User: The target is a carboxypeptidase regulatory-like domain-containing protein from Bacteroidota, and the chain shown may be just one domain of it. The binder is a 78-residue minibinder.
Target sequence: MKRIVLISILFSFSYLLAQIPNQECLKVKGITTDGRLYSSSRLANVTINIYQFNDKIGSYQSDAKGIFEFEIEMNSYIVLEFEKENFFSKRILFDTRNDNIDYSKKYIPFNFEIMMLEQKKKVNYGDCDFPITRIEYSVEEKEFFYVDKYTDNMIKKQEKVMARLARLQ
Starting binder: MREKKIKFLKKMYEKMIEYYKNGQVDGIPIMFQTPDPEFQRFFFKAAKFLKKLKKEGVSVEEAAEKLKKKVDKFIKKL

Predicted structure:
């Protein structure tokens, strides 16, 4: 009798999931590159740590061609942390929470390239220790978009670090 | 080396237009964290420009032409 009830509960959950089309994930894909001055060479084996509401829930790696592809949860607060030995870690924030998201819609994969910055002992990276951008749902565009103001501020905040790295190249 | 800068700029131009063609302009600003502040500022302005053009429904061919003009102008300053 307990096994029958347990099977019925699991079967009911399966029915619920089958009736929610395309609502649960956003595909994320792209390329990791070596961000040395005036370079965009593919960078293999970059680790991508996935944090959901500050809890690490998994990790991936870019392949031999620097390619990565995986899914992140909708209705969530996701930070992707790109790290590799001898490179400064970069983070991207995906806030996929919005009451206006149309879960019946299939969203295009969020595609990007990320340049990894060499870790230099003479450089203070404190101004780079924030997500380089925030990705949020735009109700107006009905798509996931980078937040202009946040991203512009991060680019400005990083200028001294970038100039220092350029001089040391 | 001016030649290395131009080669890099042209490569990034081609990537930006490919992203525009594929409807993926939202990822463009992420690739601009390069250690040259003038290039970083130019690429981010270019990304915002392409976002505006996508919102206006501008064709890939017209967007490429308009961005190329900005790239050519930037090259003259190198």
């Amino acid at each position: 009798m307990k096994r029958i009830v347990l099977i019925s509960i699991l079967f009911s959950f399966s029915y619920l999931l089958a009736q929610i089309p395309n609502q649960e994930c956003l595909k994320v894909k792209g390329i990791t590159t070596d961000g040395r001055l005036y370079s965009s060479s593919r960078l293999a084996n970059v680790t991508i740590n996935i944090y959901q509401f500050n809890d690490k829930i998994g990790s991936y790696q870019s392949d031999a061609k620097g390619i990565f592809e995986f899914e992140i949860e909708m209705n969530s607060y996701i930070v992707l942390e790109f790290e590799k030995e001898n490179f400064f870690s970069k983070r991207i924030l995906f806030d996929t929470r919005n009451d206006n998201i149309d879960y019946s819609k299939k969203y295009i994969p969020f595609n990007f390239e990320i340049m990894m910055l060499e870790q230099k002992k003479k450089v203070n990276y404190g101004d780079c220790d924030f997500p380089i951008t925030r990705i949020e749902y735009s109700v107006e565009e009905k798509e996931f978009f980078y937040v202009d103001k946040y991203t512009d501020n991060m680019i400005k905040k990083q200028e001294k670090v970038m100039a220092r790295l350029a001089r040391l190249q | 080396m001016r030649e290395k800068k131009i080669k890099f700029l042209k490569k990034m131009y081609e990537k930006m237009i490919e992203y525009y063609k594929n409807g993926q302009v939202d990822g463009i600003p992420i690739m601009f964290q390069t250690p040259d502040p003038e290039f970083q500022r130019f690429f981010f302005k270019a990304a915002k420009f392409l976002k505006k053009l996508k919102k206006e429904g501008v064709s890939v061919e017209e967007a490429a032409e308009k961005l190329k003009k900005k790239v050519d102008k930037f090259i003259k300053k190198l």
What does the site look like?

Reply: It mixes greasy and acidic surface. The target's strands offer F110, F112, I114, F145 and Y146, a loop offers Y38, and a helix runs from D148 past D152, I155 and E159 to M162 and A163. More acid sits at E113, E140 and E141. The binder is three helices joined by loops. Its helix 1 lies near Y38 and E113, its short helix 2 covers the strands, and its helix 3 follows the target's helix, with F44 on Y146, T151, D152 and I155, R41 paired with E159, and K51 paired with D148. Every structure here is a computed model, and every verdict on binding is derived from scoring the interfaces in those models, not from an experiment.

User: Start with P29L, at the beginning of helix 2. What does the proline do, and does leucine do it better?

Reply: P29 packs on the target's Y146. The swap leaves predicted binding about where it was, so the starting design remains the current lead. L29 still covers Y146 and adds T151, while K15 trades its packing on E113 for an H-bond to S40. One greasy side chain probably just stands in for another.

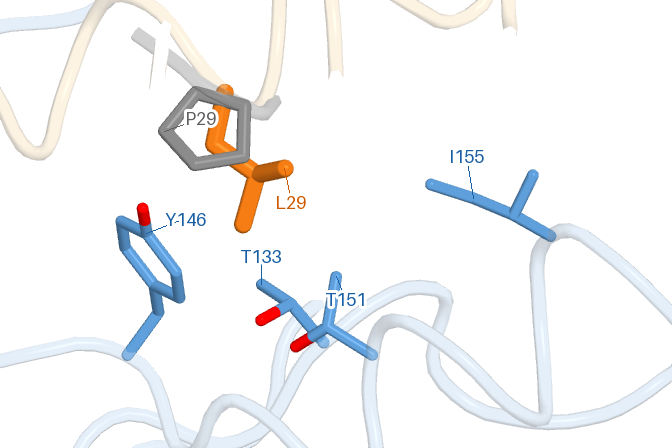
P29L in close-up, with the old side chain gray, the new one orange and the target's T133, Y146, T151 and I155 blue. Here and below, any dashes link polar atoms that lie close in one sampled model; the discussion ignores those that don't recur across predictions.

User: Next is a double mutant, Q33P with R41K. Q33 is in the loop after helix 2 and R41 is on helix 3. What is at stake?

Reply: Q33 packs on the target's I132, and R41 forms a salt bridge with E159. The pair is predicted to impair binding severely, and the lead stays as it was. The model no longer places the binder reliably, so there are no new contacts to read. R41K keeps the positive charge, which makes the proline a natural suspect, but the two swaps are not separated here.

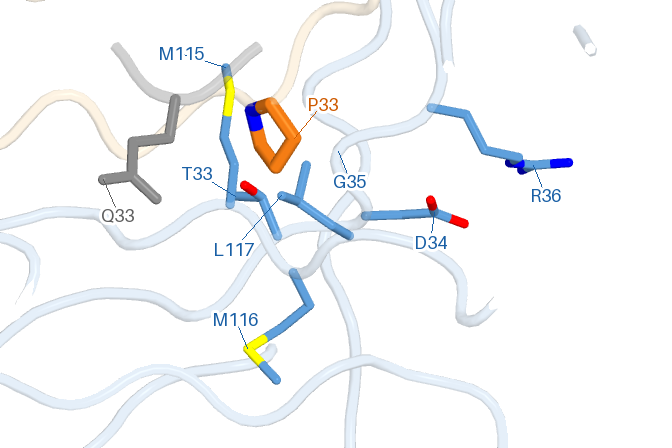
Q33P laid onto the earlier design's pose, with target residues including M115, M116 and L117 drawn.

User: What about K4I, near the start of helix 1?

Reply: K4 lies against the target's Y38. By the score, the isoleucine mutant is superior, and I4 is carried forward. The contacts explain little of this: I4 only grazes Y38. Elsewhere, the side chain of D26 gains an H-bond to the backbone of Y146, and K51 loses its packing on F145. Exchanging a charged residue for a greasy one beside an aromatic ring may help, but that is an inference.

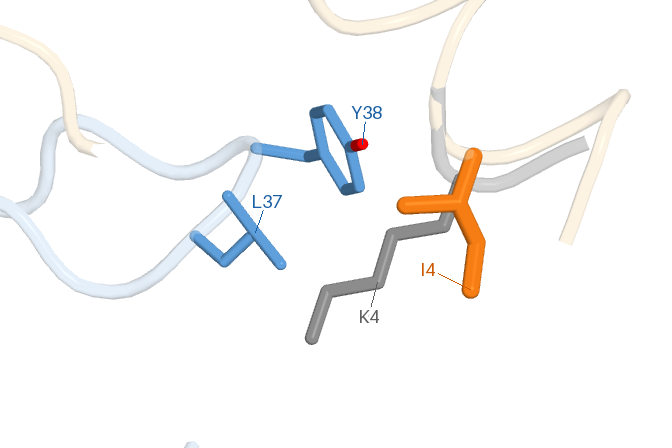
K4I in close-up beside the target's L37 and Y38.

User: Now D26N and K51R together. D26 is in the loop before helix 2, and K51 is far along helix 3. What do they hold?

Reply: D26 packs on F110, F145 and Y146 and H-bonds to the backbone of Y146, but its negative charge sits close to the target's E143. K51 pairs with D148, packs on Y146 and H-bonds to that residue's backbone. Predicted affinity increases with the double swap, so N26 and R51 join the current lead. N26 keeps F110 and F145 and now H-bonds to the backbone of F144. R51 pairs with both E141 and D148 and packs on F145 as well as Y146. Losing a like charge and strengthening the contact with acids both fit the result, though the credit can't be divided.

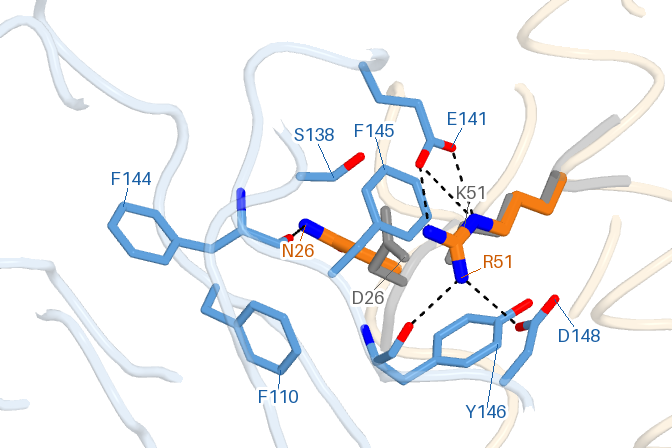
D26N and K51R in close-up, with the target's F110, E141, F144, F145, Y146 and D148 among the residues drawn.

User: Take Q24N with Q33W. Does a large aromatic suit position 33?

Reply: In the current lead, Q24 packs on and H-bonds to the target's N111. Q33 packs on K90 and I132, and its backbone H-bonds to K90. The double mutant comes out level in predicted binding, so neither swap is kept. N24 still packs on N111 but loses the H-bond, and W33 leaves K90 and I132 to pack on I155. Greasy contact may be making up for lost polar contact.

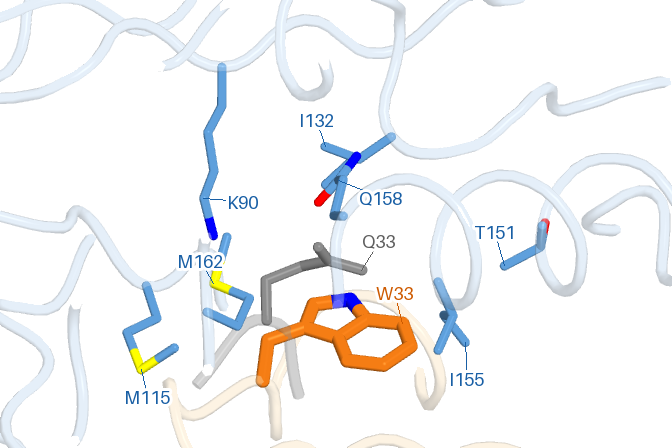
Q33W in close-up, with the target's K90, I132, I155, Q158 and M162 among the residues drawn.

User: Then D36W with K48Y. D36 sits just before helix 3 and K48 is on it. Is there room for two aromatics?

Reply: D36 H-bonds to and packs on the target's Y38, while K48 packs on D148. The mutant is far inferior by the score, and both swaps are dropped. W36 still packs on Y38, but I4, K5 and F8 all let go of that tyrosine, and Y48 only skims Y146 and D148. The bulk at 36 may crowd out its neighbors, although K48Y also gives up a positive charge near an acid.

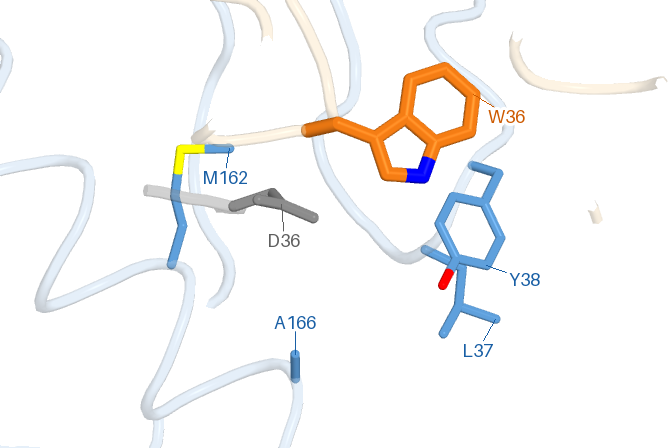
D36W in close-up, with the target's L37, Y38, M162 and A166.

User: What if D36 becomes proline while F44, in the middle of helix 3, shrinks to valine? That is D36P with F44V.

Reply: D36 has the same H-bond and packing on Y38. F44 touches more of the target than most: Y146, D148, T151, D152 and I155. Predicted affinity decreases sharply, and the lead is unchanged. P36 packs on L37 and Y38 without the H-bond, and V44 keeps only I155. T34 picks up contacts with K90, Q158 and M162, evidently not enough to compensate. A smaller side chain at 44 simply reaches less, but D36P may share the blame.

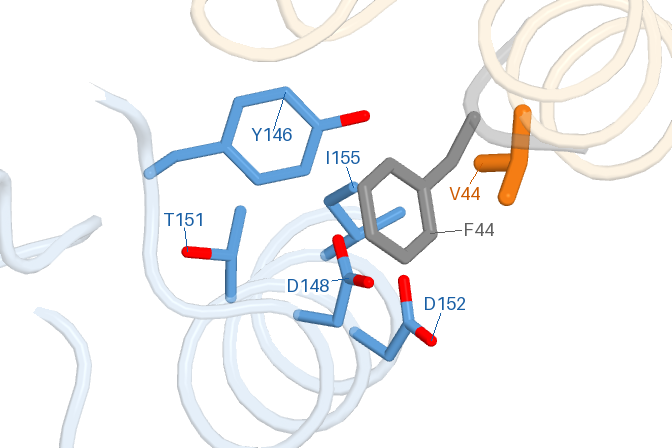
F44V in close-up, with the target's Y146, D148, T151, D152 and I155.

User: Now a single swap on helix 3, A47F. Would a larger side chain fill space there?

Reply: A47 contributes a backbone H-bond to the target's Y146. The phenylalanine mutant is predicted to impair binding badly, so A47 stays. F47 hardly meets Y146 and the backbone H-bond is gone. Y19 and N26 also lose packing on F112 and F110, and V25 loses F145. As this swap stands alone, the cost is its own, and the likely reason is size.

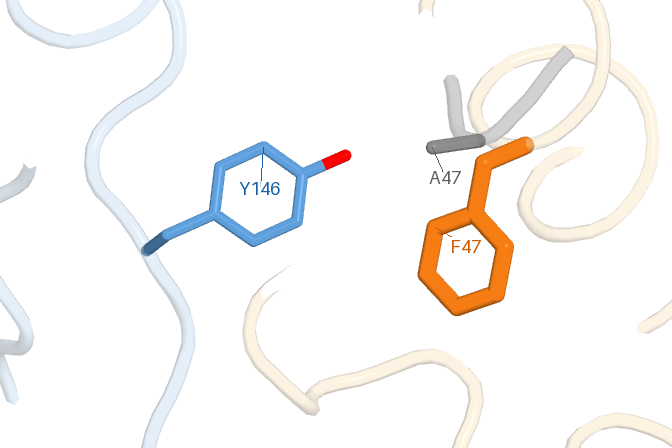
A47F in close-up beside the target's Y146.

User: F44V again, this time with M31I on helix 2. What does M31 do?

Reply: M31 packs on the target's E113, and F44 holds the same broad patch as before. The mutant is inferior by the score, and neither swap is carried forward. I31 keeps E113 and adds F112, while V44 makes only light contact with D152 and I155. With position 31 still well packed, the lost aromatic bulk at 44 is the likelier cause, though not a proven one.

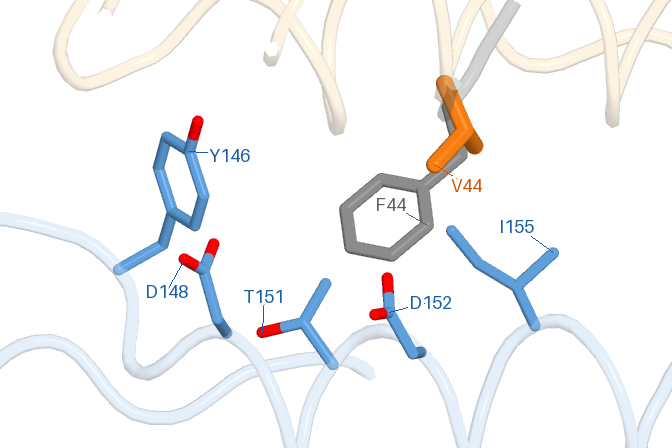
F44V, here paired with M31I, in close-up with the target's Y146, D148, T151, D152 and I155.

User: A triple next: M12Y on helix 1, with V25R and G27A in the loop before helix 2. What do those three touch?

Reply: M12 and G27 make only slight contact, M12 with the target's S40 and G27 with N111 and its neighbors, while V25 packs on F145. Together the swaps are predicted to weaken binding, and the lead stands. This happens despite apparent gains: Y12 packs on S40, E113 and M115 and H-bonds to E113, and R25 pairs with E141. Against that, K15 loses its packing on E113, Y19 loses F112, and A47 loses its backbone H-bond to Y146. The contacts don't show which swap does the harm.

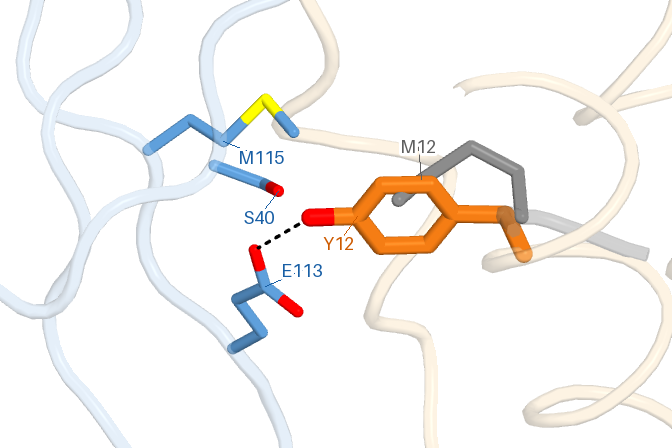
M12Y in close-up, with the target's S40, E113 and M115.

User: Another triple: I28L on helix 2, Q33N in the loop, and E56K near the end of helix 3.

Reply: Only Q33 has steady contact with the target, packing on K90 and I132 with its backbone H-bond to K90. I28 and E56 have none. The triple mutant is superior by the score, so L28, N33 and K56 enter the current lead. N33 keeps the backbone H-bond and the packing on I132, and its side chain now H-bonds to K90 and Q158. N26 also gains a backbone-to-backbone H-bond with Y146, while D36 lets go of Y38. The new polar contacts at 33 are the most visible reason, but the other two swaps could contribute.

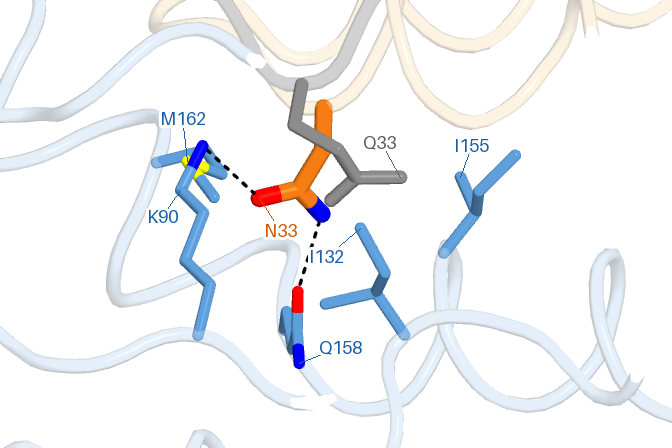
Q33N in close-up, with the target's K90, I132, I155, Q158 and M162.

User: Does R51 need its charge? Try R51M alone.

Reply: R51 pairs with the target's E141 and D148, packs on E141, F145 and Y146, and H-bonds to the backbone of Y146. Predicted affinity decreases without it, so the arginine stays. M51 still packs on F145 and Y146 but has no salt bridge or H-bond. Greasy contact alone seems insufficient beside two acids.

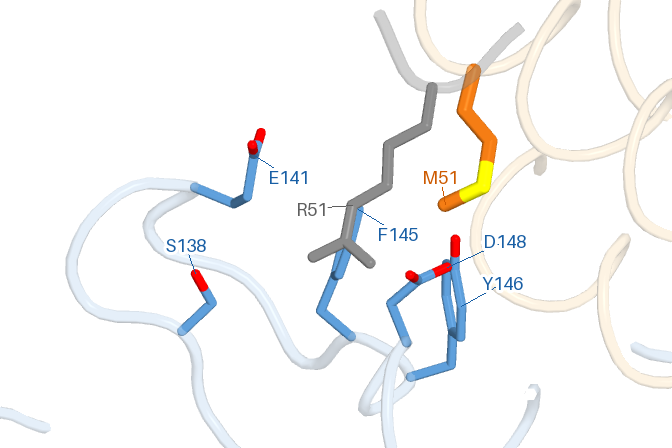
R51M in close-up, with the target's S138, E141, F145, Y146 and D148.

User: And R41E, reversing the charge on helix 3?

Reply: R41 has one partner, the target's E159, in a salt bridge. The mutant falls far below the lead in predicted binding and is discarded. E41 finds no steady contact. D36 regains Y38, but P37 loses M162 and P35 loses L165. The probable reason is plain: a negative side chain now faces a negative residue.

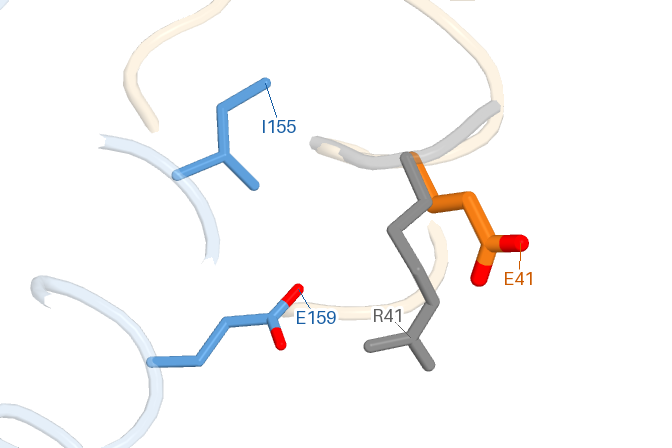
R41E in close-up, with the target's I155 and E159.

User: Try P29M with F44H. Can a smaller, more polar ring replace the phenylalanine?

Reply: P29 packs on the target's Y146, and F44 still covers Y146, D148, T151, D152 and I155. The pair is predicted to impair binding, and both originals remain. M29 holds Y146 and adds T151. H44 H-bonds to D152 and packs on D152 and I155, but gives up the rest. The loss of greasy cover at 44 is the likelier reason, since position 29 keeps its contact.

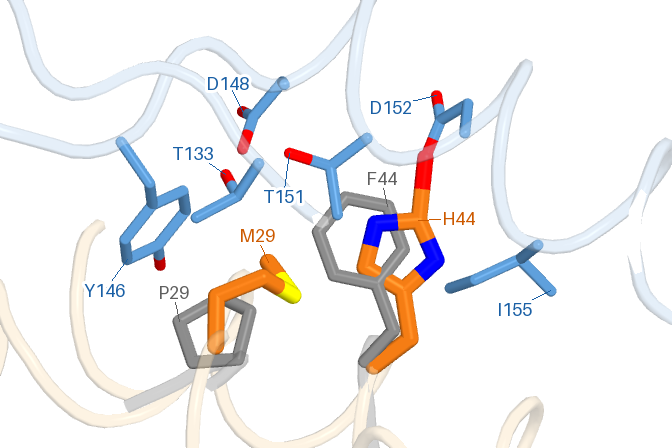
P29M and F44H in close-up, with the target's T133, Y146, D148, T151, D152 and I155.

User: One more triple: K15F on helix 1, N26L in the loop and F39N on helix 3.

Reply: K15 pairs with the target's E113 and H-bonds to S40. N26 packs on F110 and F145 and H-bonds to the backbones of F144 and Y146. F39 packs on Y38. The mutant is far inferior by the score, and the lead holds. No dependable placement of the binder emerges, so the new contacts can't be described. All three swaps exchange polar for greasy or the reverse, and the blame can't be assigned.

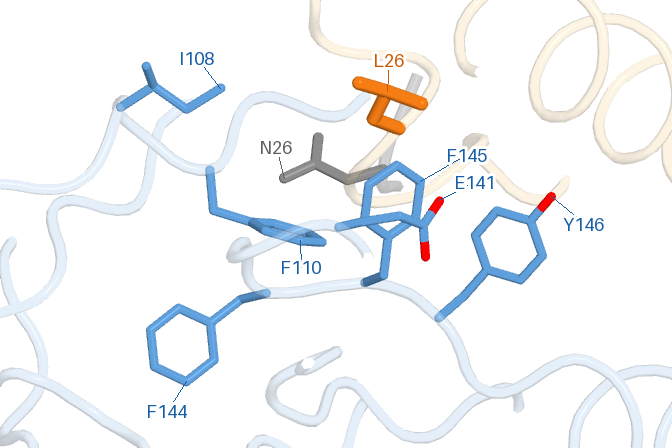
N26L laid onto the earlier design's pose, with the target's F110, E141, F144, F145 and Y146 among the residues drawn.

User: So which design finishes on top, and what does this target want from a binder?

Reply: The best is the lead carrying K4I, D26N, I28L, Q33N, K51R and E56K, predicted to bind far better than the start.
Final binder: MREIKIKFLKKMYEKMIEYYKNGQVNGLPIMFNTPDPEFQRFFFKAAKFLRKLKKKGVSVEEAAEKLKKKVDKFIKKL

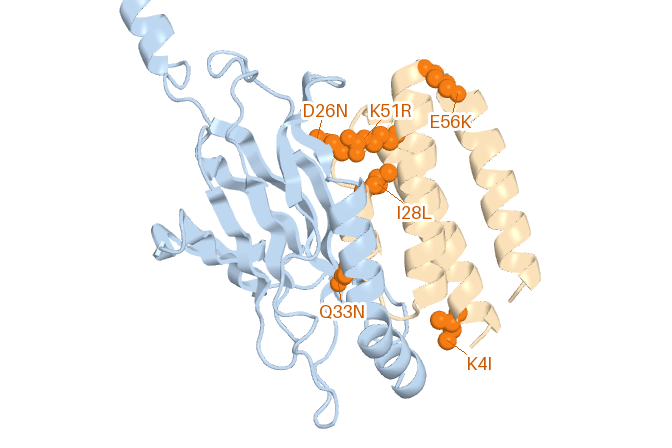
The whole final complex, target pale blue and binder pale orange, with the changed side chains I4, N26, L28, N33, R51 and K56 as orange spheres.

The predictions favor a binder that matches the site's mix of grease and acid. On helix 3, position 44 wants a large aromatic: valine and histidine both shed contacts and both lose, though always with a partner swap. Positions 41 and 51 want positive charge, facing E159 and the E141–D148 pair. The single swaps R41E and R51M support this most clearly, and arginine at 51 looks better than lysine, with D26N sharing that credit. Position 47 should stay small.

In the loops, asparagine suits 26, near E143 and the backbones of F144 and Y146, and 33, where it reaches K90 and Q158. Tryptophan at 33 is tolerated, while proline appears only in a failed pair. D36 is best left alone, as both replacements fail in company, yet its contact with Y38 comes and goes even in good designs. On helix 1, isoleucine at 4 is favored beside Y38. Position 29 is forgiving, since leucine serves as well as proline.

What to avoid is negative charge facing the target's acids, bulk where the backbones run close, and trimming the aromatic at 44. New contacts alone are no guarantee either: the M12Y triple gains several and still loses.